Mutating a minibinder against MutT

The target is the Actinomycetes protein annotated as DNA mismatch repair protein MutT. The sequence used here may represent a single domain of it.

Target sequence: MSSMIATDRRGNHLVSLETASPEELNAAAAHTRCPLALVVLVDGATGDVLFGLNTWRREYELPGGIVERGESFVEAARRELEEETGIRIDTLDLLGYARFTLTDPNRSELGAVYFAKVVNEHATASDEMLQFVWRRPLSESNFTISILDDAIAEWAARSGEATS

The binding site is made mostly of strands and loops and mixes nonpolar side chains with charged ones. Against it sits a 64-residue minibinder with three helices and a short tail.

Starting binder sequence: MKSLEQLIKEQIEFLTQLVKEALAAGDIPQAKQNLASLIKFLRRVENGEAEAFINKLPEKNEHR

Predicted complex (target, then binder):
Amino acid sequence: MSSMIATDRRGNHLVSLETASPEELNAAAAHTRCPLALVVLVDGATGDVLFGLNTWRREYELPGGIVERGESFVEAARRELEEETGIRIDTLDLLGYARFTLTDPNRSELGAVYFAKVVNEHATASDEMLQFVWRRPLSESNFTISILDDAIAEWAARSGEATS
Amino acid sequence: MKSLEQLIKEQIEFLTQLVKEALAAGDIPQAKQNLASLIKFLRRVENGEAEAFINKLPEKNEHR
């Protein structure tokens, strides 16, 4: 039994990935803060996932970010996707959530994971994400990729393929 | 702990490297985009706006 899925260079752990309905996410979020919403976009023709280069963390990451005050999880996912990539998708589906154990300070948090299968979408640079790649999660690369986001993307692509 | 000056220097170096890499790959559209991003950041430094921009970034770092 694995008690964690991945660990990044800062010591943050991806503990689990769980499929969930919106109601199940809300129930989990009542017990553990869920400040993060992430989006896994899968190219329907190739199965590749969109990653964007965060210019401050200097690594490729899933689109996403912090849920703002008064914002629902899906609203945050849609807003962050558009802000970071220019891609507008009205029909993001909740796949589930990630559970993290984070450092500085040591704490547990959740991240909502949204999914969509797309065709011929083109990402556009933003202040936050300057370069983009469509690639198979966990494949070898000559650039730095968030270890945690890569694991989330692989799970989401596999899980989303099974349900679509 | 890094000073504001150090953070600005590191960001300029990073964006400059992205311009160089795009040029080396022959990807002119990407190179132009990267250069525009570098110029935009330099304007924030010139206008005294870099600290405000940088201070907004830690919130995302806290959660990933």
């Amino acid at each position: 039994m694995s008690s964690m899925i991945a660990t990044d260079r800062r010591g943050n752990h991806l503990v689990s990935l769980e499929t969930a309905s919106p109601e199940e996410l809300n129930a989990a979020a009542a017990h553990t803060r869920c400040p993060l919403a992430l989006v896994v976009l899968v190219d329907g023709a190739t199965g590749d996932v969109l990653f964007g280069l965060n210019t401050w963390r200097r690594e490729y990451e899933l689109p996403g970010g912090i849920v703002e005050r008064g914002e629902s999880f899906v609203e945050a996912a849609r807003r962050e996707l558009e802000e970071e990539t220019g891609i507008r998708i009205d029909t993001l589906d909740l796949l589930g959530y990630a559970r993290f154990t984070l450092t500085d300070p040591n704490r547990s948090e959740l991240g909502a994971v949204y999914f969509a299968k797309v065709v011929n979408e083109h990402a556009t640079a933003s202040d936050e994400m300057l370069q983009f790649v469509w690639r198979r999660p966990l494949s070898e690369s000559n650039f730095t990729i968030s270890i945690l986001d890569d694991a989330i993307a692989e799970w989401a692509a596999r899980s989303g393929e099974a349900t679509s | 702990m890094k000073s504001l000056e150090q953070l600005i220097k590191e960001q300029i170096e990073f964006l400059t490297q992205l311009v160089k890499e795009a040029l080396a790959a022959g990807d002119i559209p990407q190179a132009k985009q990267n250069l525009a991003s570098l110029i935009k950041f330099l304007r924030r430094v010139e206008n005294g706006e870099a600290e405000a921009f940088i201070n907004k970034l830690p919130e995302k770092n806290e959660h990933r």

At the start, binder helix 1 lays Q11, F14, L15 and L18 across target L53, T55, W56 and R58. Helix 2 follows the target from A125 to Q131, with binder K40 and R44 forming salt bridges to target D127. Helix 3 meets target W56, R57 and E128, and the tail ends with binder R64 paired to target E61 and D149.

All the structures and binding outcomes described here come from computation, and none has been measured. Each candidate is made from the running best and compared with it, and its mutations are carried forward only if the modelled interface improves.

1. K60E leaves the modelled interface about level with the starting design. In helix 3, binder K60 lies against target E128 and forms a salt bridge with it. Glutamate reverses the charge, gives up that pairing and only grazes target R57 and I66. The bridge apparently contributes little on balance, as often happens when charged groups can be satisfied by water instead. The starting design remains the running best.

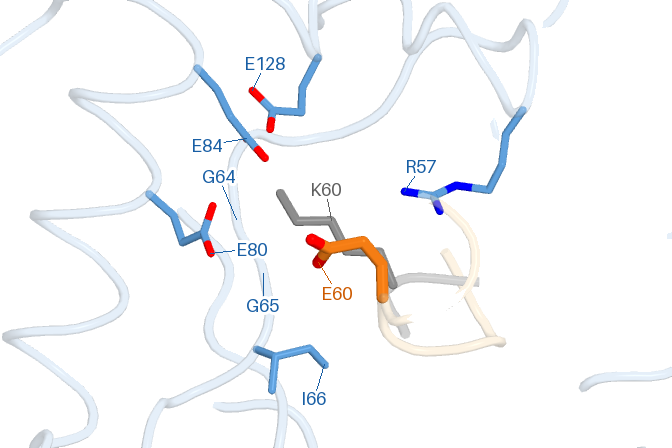
K60E is shown with the old side chain in gray, the new one in orange and target residues, including R57, I66 and E128, in blue. Each close-up shows one of several predicted models, with close polar atoms joined by dashes; the description keeps to bonds found in a majority of the models.

2. With N61G, the modelled interface is essentially unchanged. Binder N61, at the end of helix 3, rests against target R57. Glycine has no side chain to offer and makes only glancing contact with target R10 and R57. This suggests that the asparagine's contact is worth little in the starting design, and the mutation is not kept.

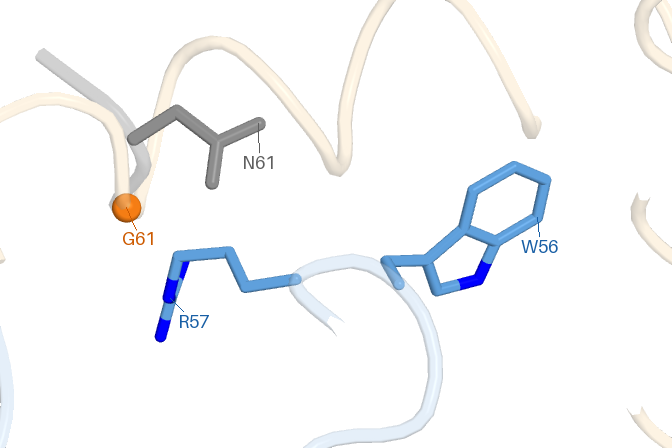
N61G is shown beside target W56 and R57.

3. This candidate combines F14E and L57Y, and the modelled interface deteriorates sharply. Binder F14 in helix 1 ordinarily sits against target L53, T55 and R58, while binder L57 in helix 3 leans on target W56. The double mutant cannot be placed reliably on the target, so there are no new contacts to read. Putting a charge where a phenyl ring was sheltered could be costly, as could enlarging the leucine, but this candidate cannot separate the two effects. Both mutations are dropped.

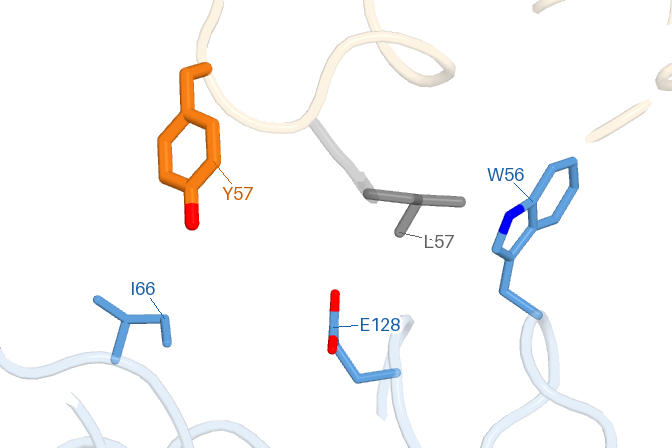
L57Y is shown near target W56, I66 and E128, with the variant laid onto the earlier design's pose.

4. R44Y improves the modelled interface. In helix 2, the salt bridge from binder R44 to target D127 becomes a hydrogen bond from tyrosine to the same aspartate. Contacts shift elsewhere too: binder Q11 gains a hydrogen bond to target T55, and binder F14 and L15 take over from N34 and S37 against target L130. Binder H63 loses its hydrogen bond to target E109. The benefit may come from this more hydrophobic covering of the target leucine as much as from the tyrosine itself. This candidate becomes the running best.

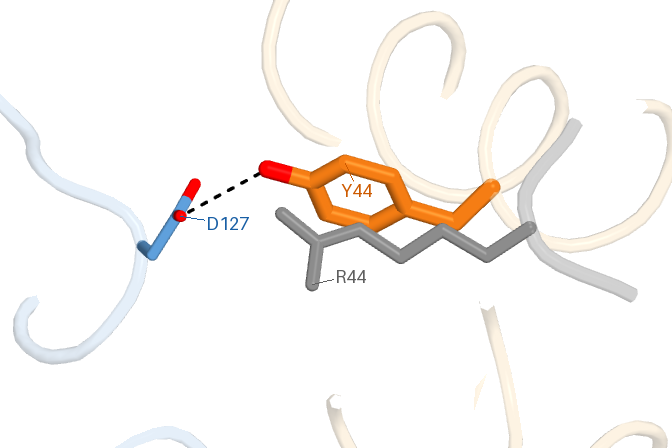
R44Y is shown next to target D127.

5. When E59Y is added, the modelled interface deteriorates. Binder E59 in helix 3 has no lasting contact with the target, whereas the tyrosine reaches target L36 and R57. These added contacts do not explain the decline, but they show that touching more of the target need not help. The running best still carries R44Y alone.

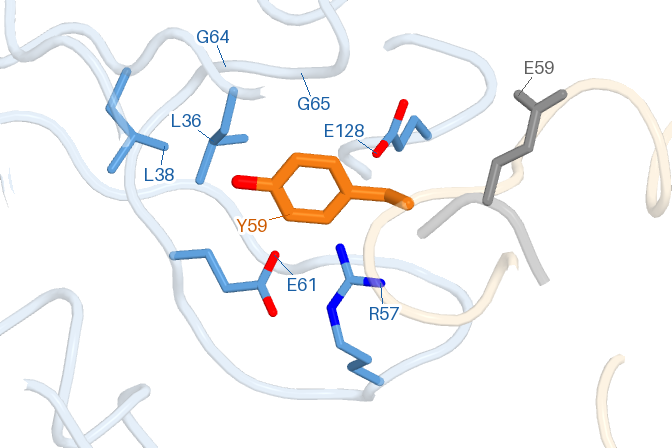
E59Y is shown among target residues including L36, L38, R57 and E61.

6. The modelled interface deteriorates with F53H. Binder F53 in helix 3 lies against target W56 and D127, while the smaller, more polar histidine only brushes W56. Target L130 also returns to helix 2, gaining binder Q30 and S37 and losing F14 and L15, and binder Q11 loses its hydrogen bond to target T55. Phenylalanine may therefore help set how the whole binder sits, and it stays.

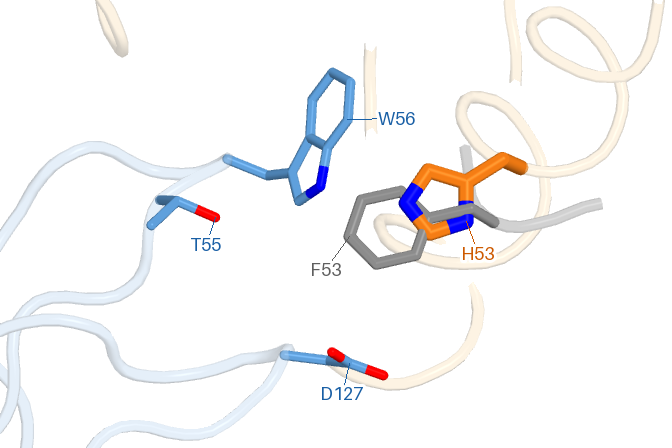
F53H is shown with target T55, W56 and D127.

7. Q11R makes no appreciable difference to the modelled interface. Binder Q11 in helix 1 hydrogen-bonds to target T55 and R58. Arginine keeps the bond to T55 but brings a positive charge close to R58. Elsewhere, binder L57 gains contact with target T55 and binder N61 with target N54 and W56, while other contacts lapse, including that of binder F14 with target L53. Gains and losses plausibly cancel, and the running best keeps its glutamine.

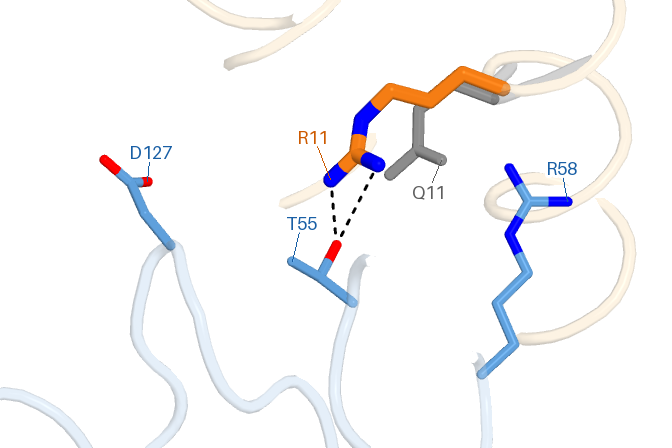
Q11R is shown near target T55, R58 and D127.

8. E10L and L57F come together, and the modelled interface deteriorates. Binder position 10 in helix 1 only skims target R58, whether it holds glutamate or leucine. At binder position 57, phenylalanine keeps the contact with target W56 and extends to E128. Meanwhile binder F14 and L15 leave target L130, and binder Q11 loses its bond to target T55. The larger ring may be shifting the binder, although neither mutation is tested alone. Neither is carried forward.

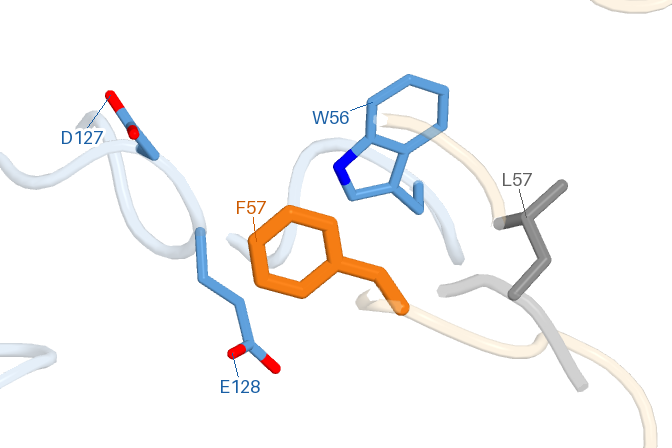
L57F is shown beside target W56, D127 and E128.

9. With F14Y, the modelled interface deteriorates. Binder F14 touches target L53, T55, R58 and L130. Tyrosine keeps the polar partners, T55 and R58, but loses the leucines, and binder L15 and L18 also part from target L130. The only chemical addition is a hydroxyl group, which seems poorly suited to this nonpolar patch. Phenylalanine is retained.

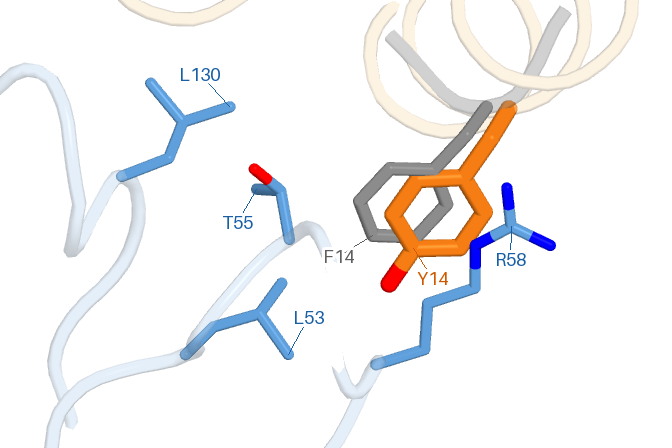
F14Y is shown among target L53, T55, R58 and L130.

10. Pairing E10Q with Q11E makes the modelled interface deteriorate severely. In the running best, binder E10 scarcely reaches target R58, while binder Q11 hydrogen-bonds to target T55 and R58. The mutations move a negative charge from the rim into the interface, and no dependable bound arrangement emerges. Glutamate might look attractive near an arginine, but stripping away its water may cost more than the pairing repays. That reading is tentative because both residues change at once. The candidate is discarded.

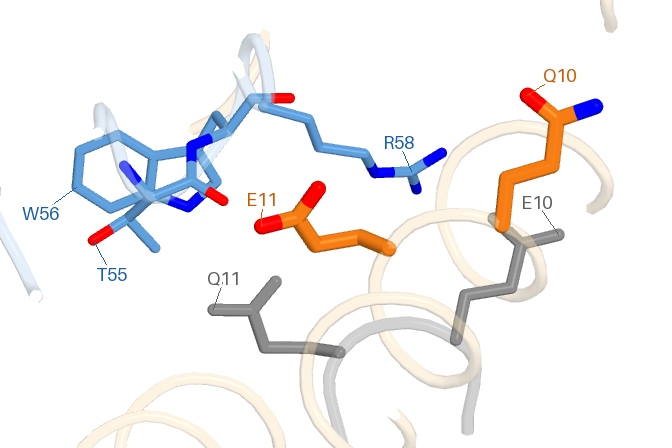
E10Q and Q11E are shown with target T55, W56 and R58.

11. L57Y is now made alone, and the modelled interface deteriorates. Tyrosine rests on target W56 as leucine does, so the local partner is the same. Further away, binder F14 and L18 lose target L130, binder S37 picks it up, and the bond from binder Q11 to target T55 disappears. The resemblance to the candidate containing L57F suggests that an aromatic ring here disturbs the seating of helix 1. Leucine stays.

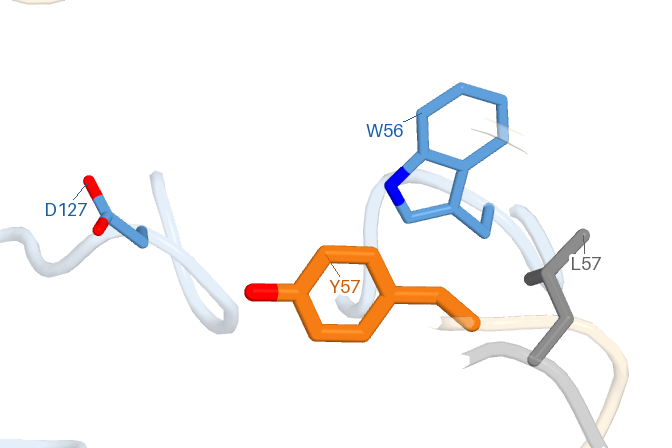
L57Y is shown next to target W56 and D127.

12. The modelled interface holds steady with L18I. Binder L18 in helix 1 spans target L53 and L130. Isoleucine, equally large and nonpolar but branched differently, keeps only L130, and in the tail binder R64 gains a hydrogen bond to the backbone of target G64. The position seems to tolerate a change of hydrophobic shape, but the running best stays as it is.

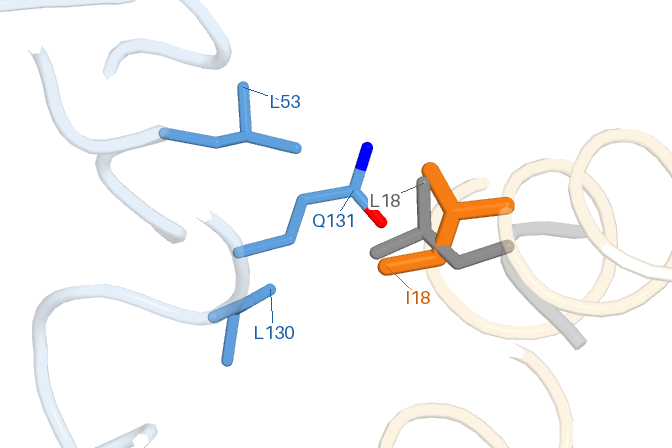
L18I is shown with target L53, L130 and Q131.

13. At the same position, L18R causes the modelled interface to deteriorate. Where leucine nestles against target L53 and L130, arginine makes only faint contact with target L53 and Q131. Taken with the isoleucine result, this suggests that the target leucines need a nonpolar partner, a role that a long, charged side chain fills poorly. The mutation is dropped.

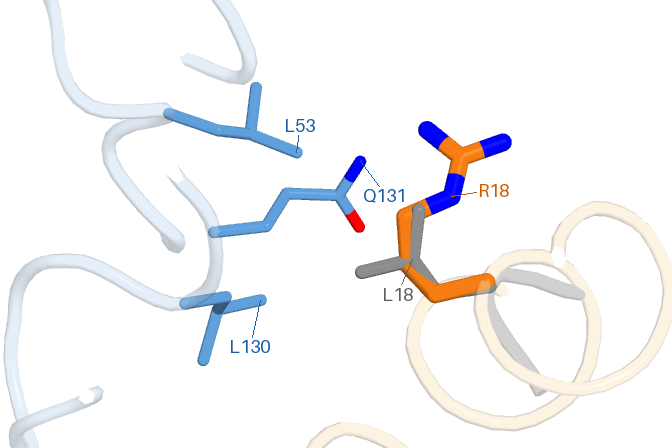
L18R is shown with target L53, L130 and Q131.

14. F14E is combined with L15M, and the modelled interface deteriorates greatly. Both original helix 1 residues touch target L130, and binder F14 also meets target L53, T55 and R58. The model finds no trustworthy placement for the mutant. Both candidates containing F14E behave this way, which casts suspicion on a charge facing the target leucines, although F14E is not isolated and the methionine may contribute. Neither mutation is kept.

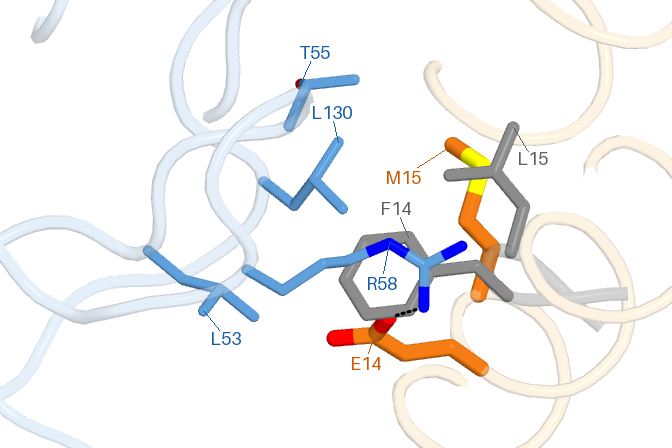
F14E and L15M are shown among target L53, T55, R58 and L130.

15. With P58K, the modelled interface improves. Binder P58 in helix 3 makes no persistent contact, whereas lysine lies against target W56. Nearby, binder L57 gains target T55, and binder N61 gains contact with target W56 and a hydrogen bond to N54. Binder F53 lets go of target W56, and binder R64 no longer presses against target E61. Lysine's long chain and positive tip suit a tryptophan ring, and removing proline may also let the helix settle differently. The running best now carries R44Y and P58K.

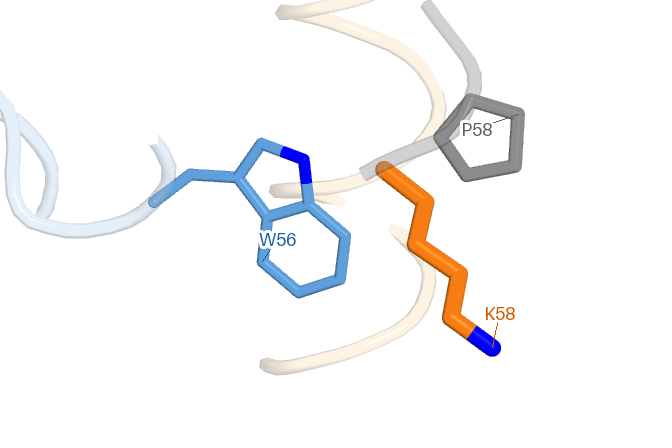
P58K is shown beside target W56.

16. L57K makes the modelled interface deteriorate. Binder L57 now touches target T55 and W56. Lysine keeps W56 and adds a hydrogen bond to the backbone of target D127 and a salt bridge to E128. However, binder F14 and L15 again leave target L130, and binder Q11 loses its bond to target T55. The new polar contacts apparently fail to make up for the disturbance to helix 1, so leucine remains.

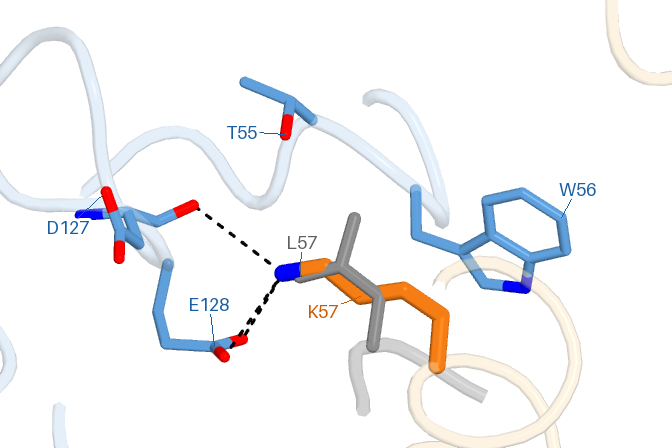
L57K is shown near target T55, W56, D127 and E128.

17. Y44R and E59Y are made together, and the modelled interface improves. Restoring arginine at binder position 44 replaces the tyrosine's hydrogen bond and close contact with target D127 by the original salt bridge. At binder position 59, glutamate only grazes target I66, while tyrosine lies against it and hydrogen-bonds to target E68. Binder K60 also comes near the like charge of target R79. In candidate 5 this tyrosine faces target L36 and R57 instead, so binder K58, R44 or both may allow it a better placement. Neither mutation can be credited alone, and both are kept.

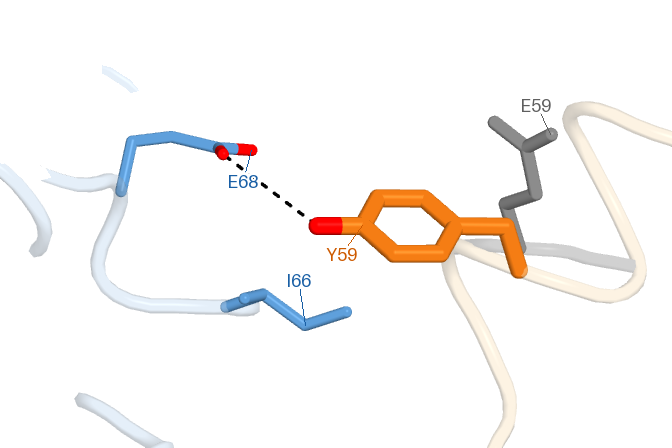
E59Y is shown beside target I66 and E68.

Candidate 17 is the overall best, and its modelled interface is confidently predicted and greatly improved over the start. Because position 44 has returned to arginine, it differs from the starting design only by P58K and E59Y.

Final binder sequence: MKSLEQLIKEQIEFLTQLVKEALAAGDIPQAKQNLASLIKFLRRVENGEAEAFINKLKYKNEHR

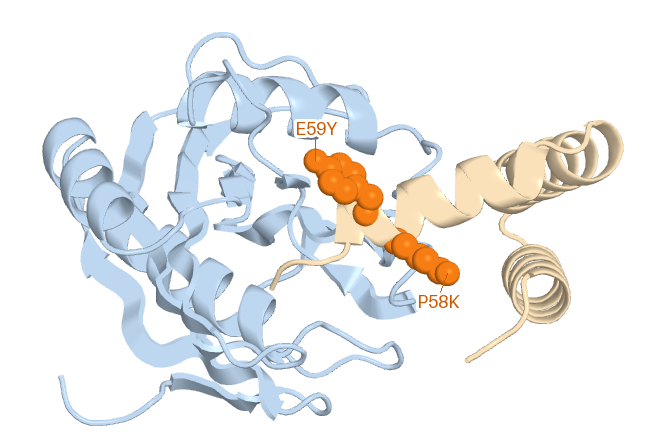
The whole final complex is shown with the target in pale blue, the binder in pale orange and the side chains changed by P58K and E59Y as orange spheres.

Against this target, the predictions favor a nonpolar face on helix 1, with binder F14, L15 and L18 covering the patch formed by target L53 and L130. Position 14 does best as phenylalanine, while position 18 accepts leucine or isoleucine. Beside them, binder position 11 suits a hydrogen-bond donor for target T55, either glutamine or arginine. On helix 2, binder K40 and R44 pair with target D127, and tyrosine can also serve at position 44.

On helix 3, the predictions favor phenylalanine at position 53, with leucine at 57 and lysine at 58 against target W56. Tyrosine at binder position 59 is favored only in the setting where it reaches target I66 and E68. Binder K60 and N61 make polar contacts in the final model, though both tolerate replacement in the starting design. In the tail, binder H63 meets target E109 and binder R64 pairs with target E61 and D149, but no mutation tests their importance.

The predictions disfavor polar or charged side chains facing the target leucines, histidine at binder position 53, and aromatic residues or lysine at 57. They also disfavor moving the negative charge from binder position 10 to 11. A new local contact generally does not pay in these models if helix 1 loses its hold on target L130 and T55.